# Side-chain replacements in a nanobody against an Actinomycetes lipoprotein

The surface this nanobody covers combines a short helical stretch, a strand and several neighbouring loops. It belongs to the target, a lipoprotein with a Yx(FWY)xxD motif from Actinomycetes.

Target sequence: MGSTKFSGSRRAIIALSFFAAALVAPSAARAESGVTGHAMTGLAAEQVTVQTRQGPMGTYLTDGQGRSLYLFEADTAGTSTCVDTCAAAWPPVITTGTPQAGSGVTADKLKTVARPDGSMQVVYDSHPLYLFVKDAKAGDTNGQGVNAFGALWWLVAPTGEAITTR

Starting nanobody (VHH): QVQLVESGGGMVQPGGSLRLSCAASGFKYKKSDESWVRRAPGKGPEWVSTIKDDGDSTDYADSVKGRFTISRDNAKNTLYLQMNSLKPEDTALYYCAKDVYNETGHDMYWGQGTQVTVSS

A model of the two together, with the target as the first chain:
Amino acid sequence: MGSTKFSGSRRAIIALSFFAAALVAPSAARAESGVTGHAMTGLAAEQVTVQTRQGPMGTYLTDGQGRSLYLFEADTAGTSTCVDTCAAAWPPVITTGTPQAGSGVTADKLKTVARPDGSMQVVYDSHPLYLFVKDAKAGDTNGQGVNAFGALWWLVAPTGEAITTR
Amino acid sequence: QVQLVESGGGMVQPGGSLRLSCAASGFKYKKSDESWVRRAPGKGPEWVSTIKDDGDSTDYADSVKGRFTISRDNAKNTLYLQMNSLKPEDTALYYCAKDVYNETGHDMYWGQGTQVTVSS
């Protein structure tokens, strides 16, 4: 309802030094959106969506751009072990906000894990997720079954299981 | 004993050229694809180019098409990246990678990288 009738902003005769912070405190002093909120602008822009894609190997996870996502067999219990040169080959899927589940993705299987550098990697069903640098376009699956950095790399099904076929 | 060693990086002005090399040693004779990947400061890694085991099938990232040429000399076990018309955006640590196909799947090997800096 428009309480435009509450335009009774009669100037208080108190032209005194009391600009009562009460008017100011709620919204005016106001770090509301301006306070640290814009430090969070990047969160919305970098929030990851996990989707599914059909392919010859079945249904597998992708990011919001359709890039294939992989698990690394050396990772255990949501702990990401791929750092440095490994992460150059297999970039971790990093999010600054809550990862979003696309159609076919089980939302309660999406979590995050902190990496040593403080970034937050998307985890699905206890598997930290990665891209593969040689996947040049959406739908590429060039990382399937690769043996690198001491273990195997697999596409991930929406069930959370590795897809171990070729 | 398997090793990939990149060289040929350095500082160059915009518009300049560099040729990167990647010497491979310790590999048995096998089918392999070879690639260049780069990582710019503060950015994620970016695939640059691949040459297939047939030596003729090449592919490039859109950002480098027409400026970079991948090639391979099998007699010297050396992979090359000719980089022309360099831009400040090409500043990165450049890695070579070798994807070796065998009976059990493919094994992938990486070098330590060579730095390319393009600055005016």

Each change is judged by how a predictive model rates the interface, so structures and outcomes alike are computed, not measured. Every trial is made from, and compared with, the parent sequence, meaning the best design so far. Residues are numbered sequentially along each chain, not by an antibody scheme. The starting nanobody cannot be placed reliably on the target.

1. What does Asp107Thr, in the binder's CDR3 loop, do to the starting design? It ranks worse. Threonine removes a negative charge and adds a branch close to the backbone, but neither version has a dependable pose, so contacts cannot explain the result.

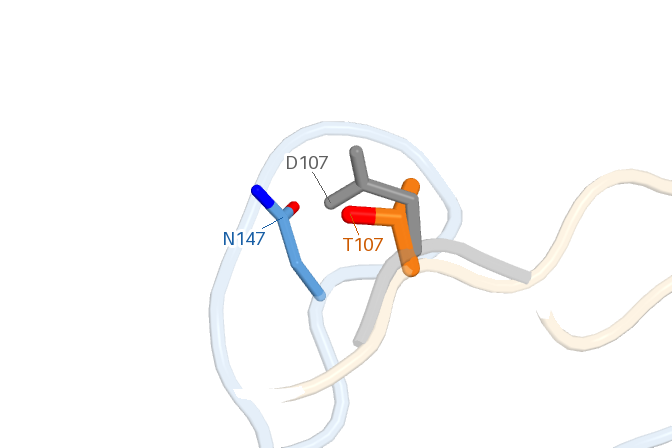
Asp107Thr beside target Asn147, with the old side chain in gray, the new one in orange and target residues in blue. Here and below, any dashes link polar atoms that lie close in one sampled model; the discussion ignores those that don't recur across predictions.

2. How does Asp107Leu fare at the same position? It ranks far better and becomes the parent sequence. The nanobody now takes a defined position, with Leu107 resting against Asn147 in the target's strand. Leucine may offer a packing surface that charged aspartate and shorter threonine do not.

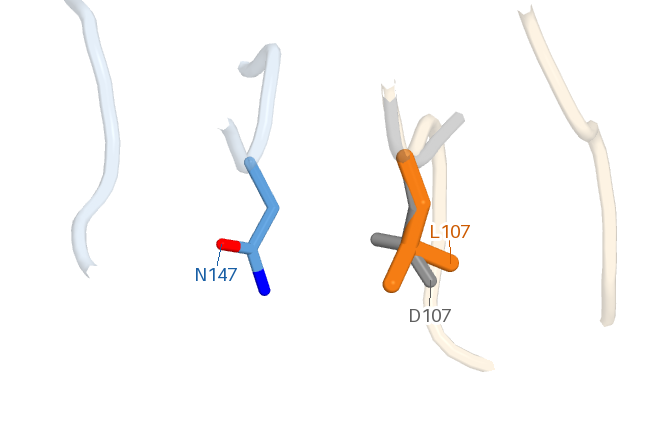
Asp107Leu beside target Asn147.

3. What follows from Met108Ala, one step along CDR3? The variant is expected to be a far weaker binder. Met108 lies against target Phe132, Lys134 and Val146, while its backbone hydrogen-bonds to that of Asn147. With alanine the placement becomes uncertain, probably because a methyl group cannot cover this patch.

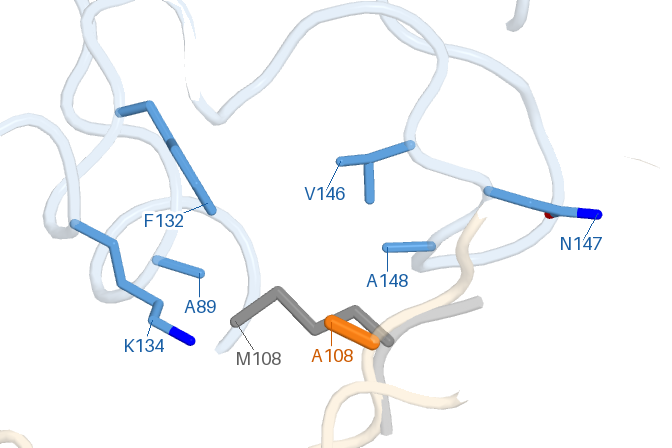
Met108Ala with target Phe132, Lys134, Val146 and Asn147.

4. What happens when Leu107Asp and Met108Glu are made together? The pair is superior by the score and is carried forward. Asp107 hydrogen-bonds to target Asn147 in place of leucine's packing. Glu108 keeps the contacts with Phe132 and Val146 and the backbone bond to Asn147, and forms a salt bridge with Lys134. The pose shifts, and binder Ser35 loses its hydrogen bond to that lysine. Since position 107 is back to aspartate, Glu108 alone separates this design from the start, which suggests that the new charge pair is valuable.

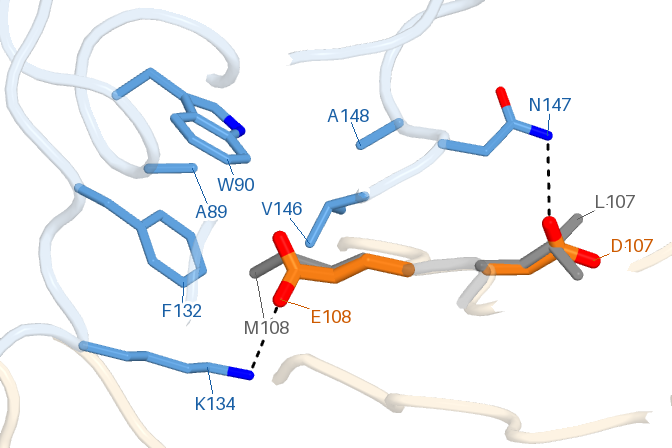
Leu107Asp and Met108Glu with target Phe132, Lys134, Val146 and Asn147.

5. How does Glu108Ala compare with this parent sequence? It ranks worse. The backbone bond to target Asn147 survives, but the salt bridge to Lys134 and the packing against Phe132 and Val146 disappear. Binder Ser35 regains its hydrogen bond to Lys134, apparently too little to compensate.

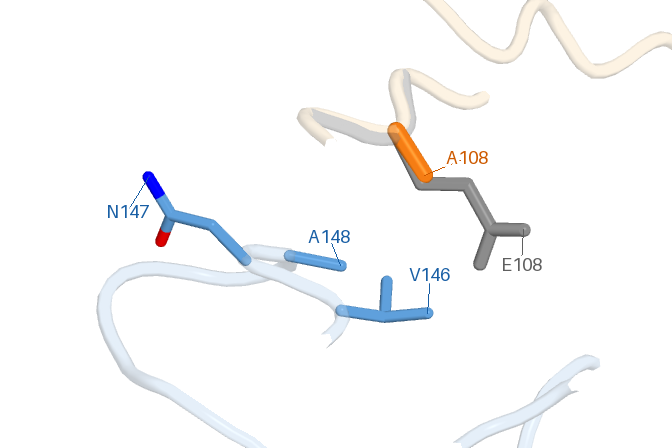
Glu108Ala with target Val146, Asn147 and Ala148.

6. Where does His106Arg combined with Glu108Met rank? It is far inferior by the score. Both CDR3 positions keep their backbone bonds to target Asn147 in a shifted pose. Arg106 gives up histidine's contact with Val146 and bonds to the backbone of Asn142. Met108 lies against Phe132, Val146 and Ala148 but makes no salt bridge, while binder Ser35 again bonds to Lys134. The lost charge pair is a plausible cause, though the two replacements are not separated here.

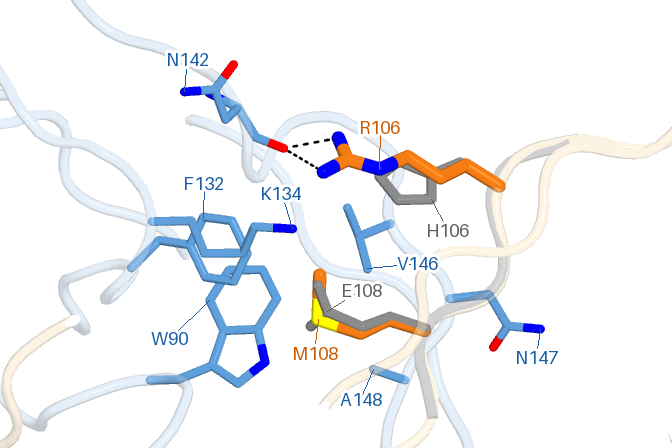
His106Arg and Glu108Met with target Phe132, Lys134, Asn142, Val146 and Asn147.

7. What is the effect of Glu108Tyr? A much weaker binder is predicted. Glutamate's salt bridge with target Lys134 is no longer possible, and no trustworthy pose emerges. The rigid, uncharged ring may also fit poorly beside Phe132 and Val146.

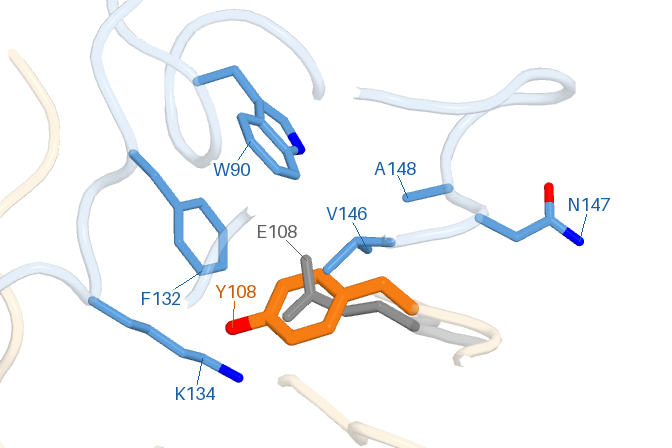
Glu108Tyr with target Phe132, Lys134 and Val146.

8. How does the design respond to Ala97Arg, at the base of CDR3? It ranks far worse. Ala97 only grazes target Lys134, and with arginine the nanobody has no clear placement. A long, positive side chain would plausibly both crowd and repel the lysine.

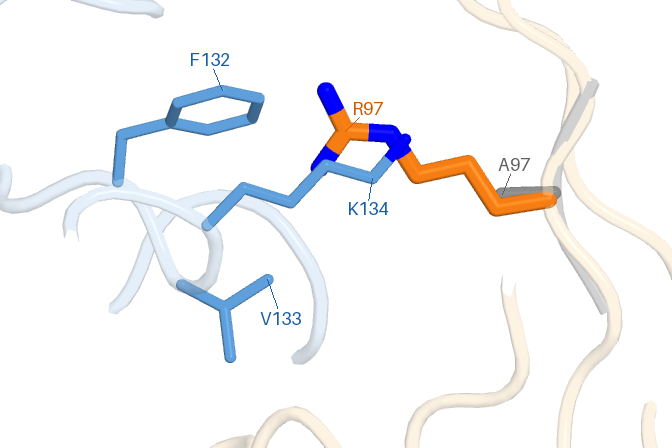
Ala97Arg with target Phe132, Val133 and Lys134.

9. What if Asp99Gln and Glu108Asn turn two CDR3 acids into amides? The result is far inferior by the score. In the parent sequence both acids form salt bridges with target Lys134. Amides can hydrogen-bond but cannot balance its charge, which may be why the pose becomes unreliable. This trial does not divide the loss between the replacements.

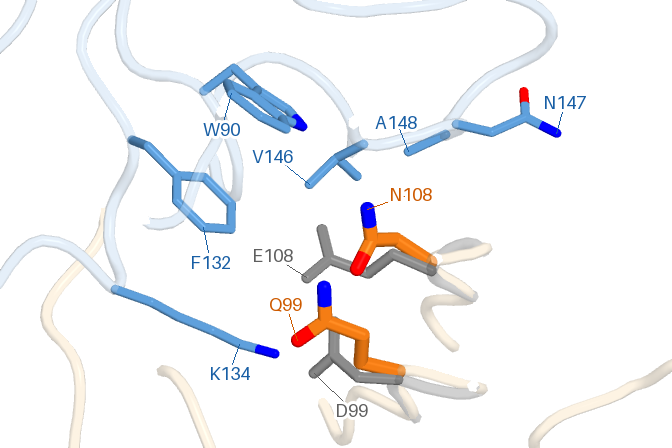
Asp99Gln and Glu108Asn with target Phe132, Lys134, Val146 and Asn147.

10. What does Asp107Gln bring? The variant is expected to be a stronger binder and becomes the parent sequence. Gln107 hydrogen-bonds to target Asn147, as aspartate does, and also packs against it, although binder Trp110 loses contact with target Thr85. Glutamine seems to unite the packing seen with leucine and the polar bond seen with aspartate.

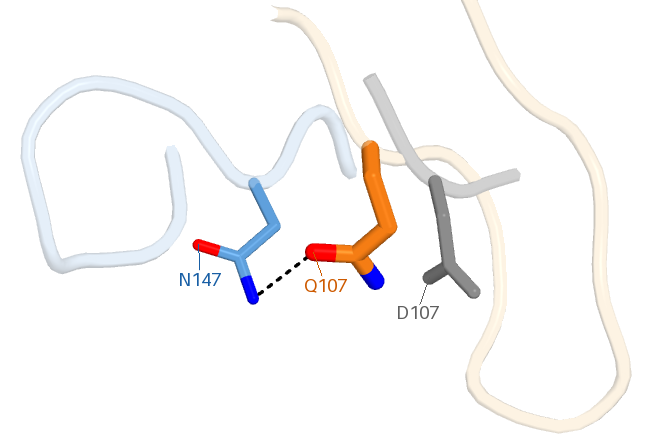
Asp107Gln beside target Asn147.

11. With Gln107 in place, how does Glu108Leu perform? It ranks far worse, and its position on the target is unresolved. Leucine could in principle suit the nonpolar Phe132 and Val146 that glutamate touches, but it is branched and offers Lys134 no charge. Hydrophobic character alone appears insufficient here.

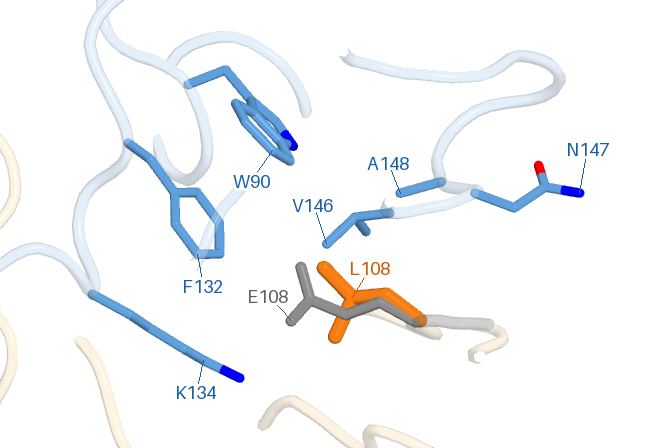
Glu108Leu with target Phe132, Lys134 and Val146.

12. What comes of pairing Gln107Asp with Glu108Arg? Predicted binding is far weaker, with no dependable pose. Aspartate undoes the replacement that adds packing on target Asn147, and arginine puts a positive charge where glutamate pairs with Lys134. Asp107 supports a defined pose in trial 4, so the loss of placement points to Arg108, probably through repulsion.

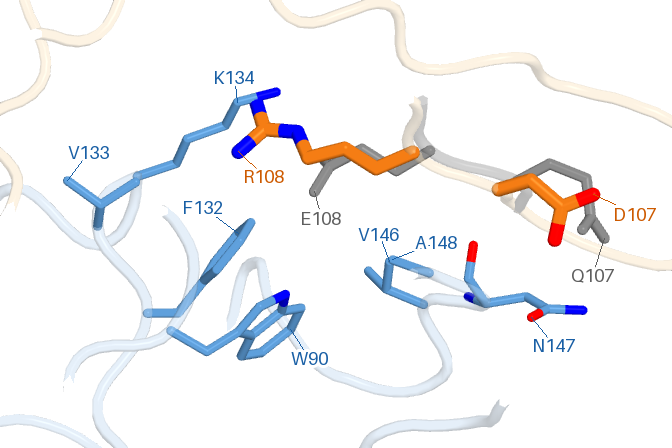
Gln107Asp and Glu108Arg with target Phe132, Lys134, Val146 and Asn147.

13. How do His106Arg and Glu108Tyr fare together? They rank far worse. The parent residues both touch target Val146, and Glu108 pairs with Lys134, whereas the variant cannot be positioned with confidence. Tyrosine alone has a similar effect in trial 7, so this says little about Arg106.

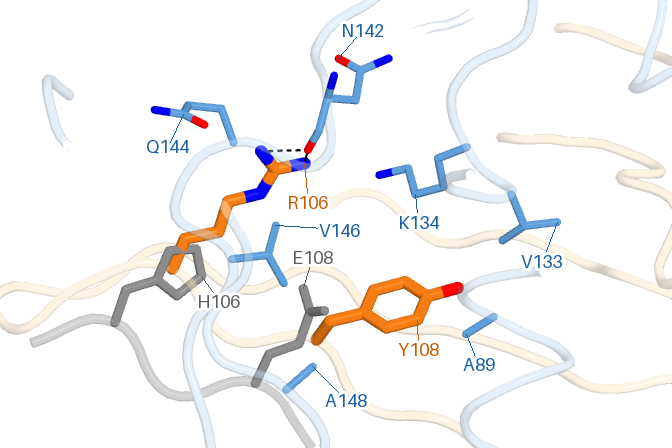
His106Arg and Glu108Tyr with target Lys134, Asn142 and Val146.

14. What does Ser35Gln do in the binder's CDR1? It leaves the design far inferior by the score. Serine only brushes target Lys134, while glutamine packs against it, and binder Trp110 regains contact with target Thr85. These added contacts do not explain the drop. One possibility is that the larger side chain disturbs the lysine's fit with its acidic partners.

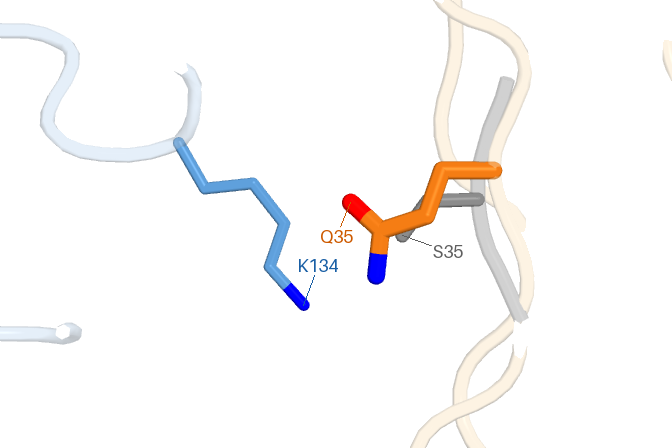
Ser35Gln beside target Lys134.

15. Where does His106Gln stand? It ranks about the same, and the parent sequence keeps histidine. Glutamine preserves both the packing on target Val146 and the backbone bond to Asn147, so the ring seems dispensable. An extra hydrogen bond from binder Gln107 to the backbone of Asn147 brings no evident gain.

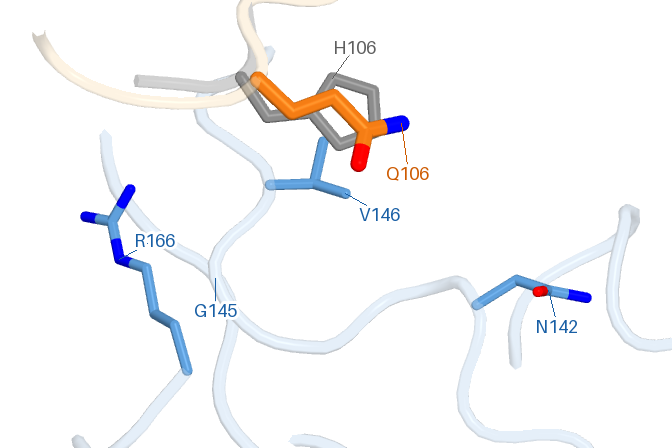
His106Gln with target Asn142, Gly145 and Val146.

16. What is the outcome of Asp99Ile? The design is expected to be a far weaker binder. Isoleucine cannot reproduce aspartate's salt bridge to target Lys134, and the pose becomes uncertain. Glu108 is still present, suggesting that it cannot stand in for Asp99.

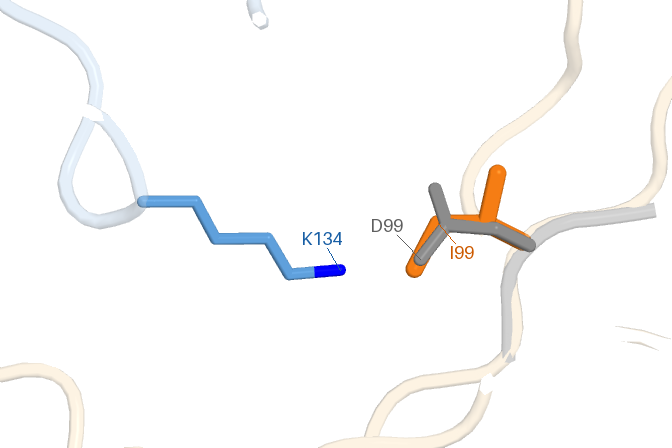
Asp99Ile beside target Lys134.

17. How does Asp99Arg compare with the parent sequence? It ranks far worse and has no reliable placement. A positive group replaces an acidic partner of target Lys134. Repulsion may contribute, but since neutral isoleucine also fares badly, losing the acid may be enough.

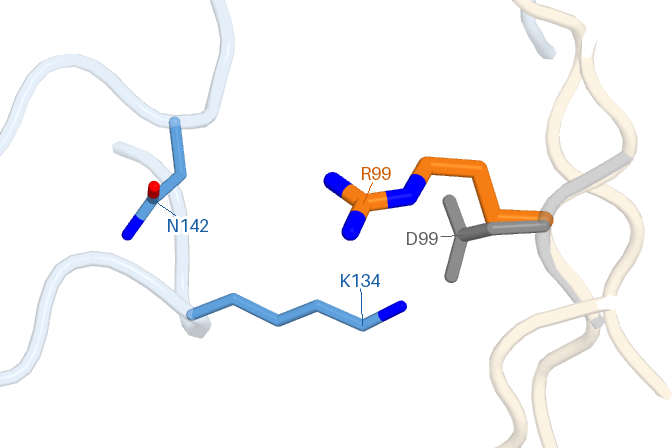
Asp99Arg with target Lys134 and Asn142.

18. What happens with Ser35Pro and His106Gln combined? The pair is far inferior by the score. In the parent sequence Ser35 sits at the edge of target Lys134 and His106 lies on Val146, but the variant's contacts cannot be read reliably. His106Gln alone changes little, so proline is the likely cause, perhaps because it removes a backbone hydrogen-bond donor and strains the nanobody's fold.

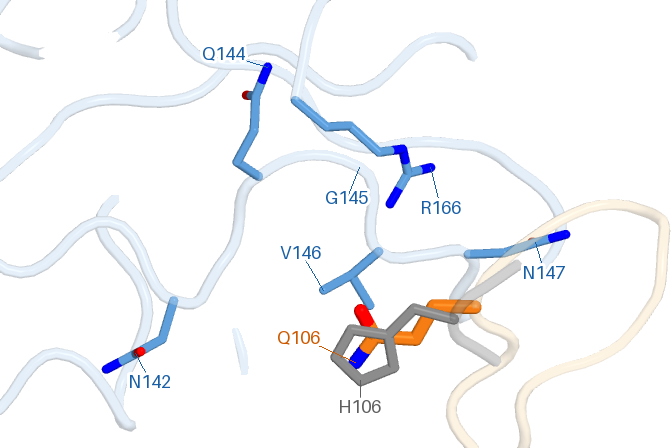
His106Gln with target Asn142, Gly145, Val146 and Asn147.

The best design is that of trial 10. It carries Asp107Gln and Met108Glu relative to the start, ranks far better than the start and has a confidently predicted interface.

Final sequence: QVQLVESGGGMVQPGGSLRLSCAASGFKYKKSDESWVRRAPGKGPEWVSTIKDDGDSTDYADSVKGRFTISRDNAKNTLYLQMNSLKPEDTALYYCAKDVYNETGHQEYWGQGTQVTVSS

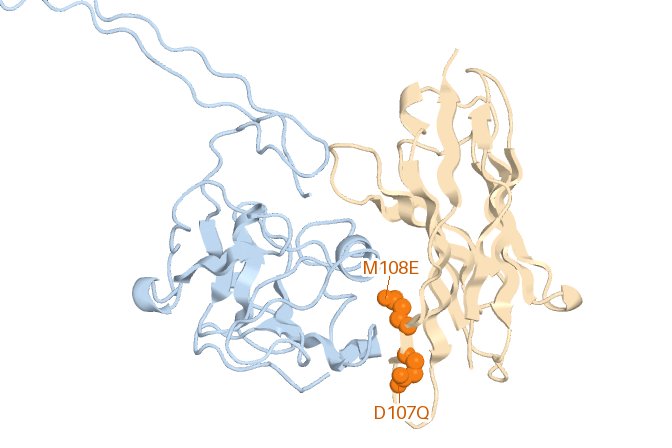
The whole final complex, with the target in pale blue, the binder in pale orange and the side chains from Asp107Gln and Met108Glu as orange spheres.

The predictions favor a binder that meets target Lys134 with two acids, Asp99 and Glu108, the latter also covering Phe132 and Val146. They also favor a CDR3 that runs along the target's strand, with positions 106 and 108 bonded through their backbones to Asn147. Histidine or glutamine serves at 106, while 107 benefits from a side chain that packs on Asn147, as leucine and glutamine do.

The binder's framework supplies the remaining, largely nonpolar contacts, although no trial varies them. Val37, Trp47 and Trp110 gather around target Val133, with Trp110 also reaching Ala89, Lys134 and Phe149, while Pro45 and Tyr95 meet the helix at Ala88.

The predictions disfavor neutral or positive replacements for either acid, larger side chains at binder positions 35 and 97 beside the target's lysine, and probably proline at 35.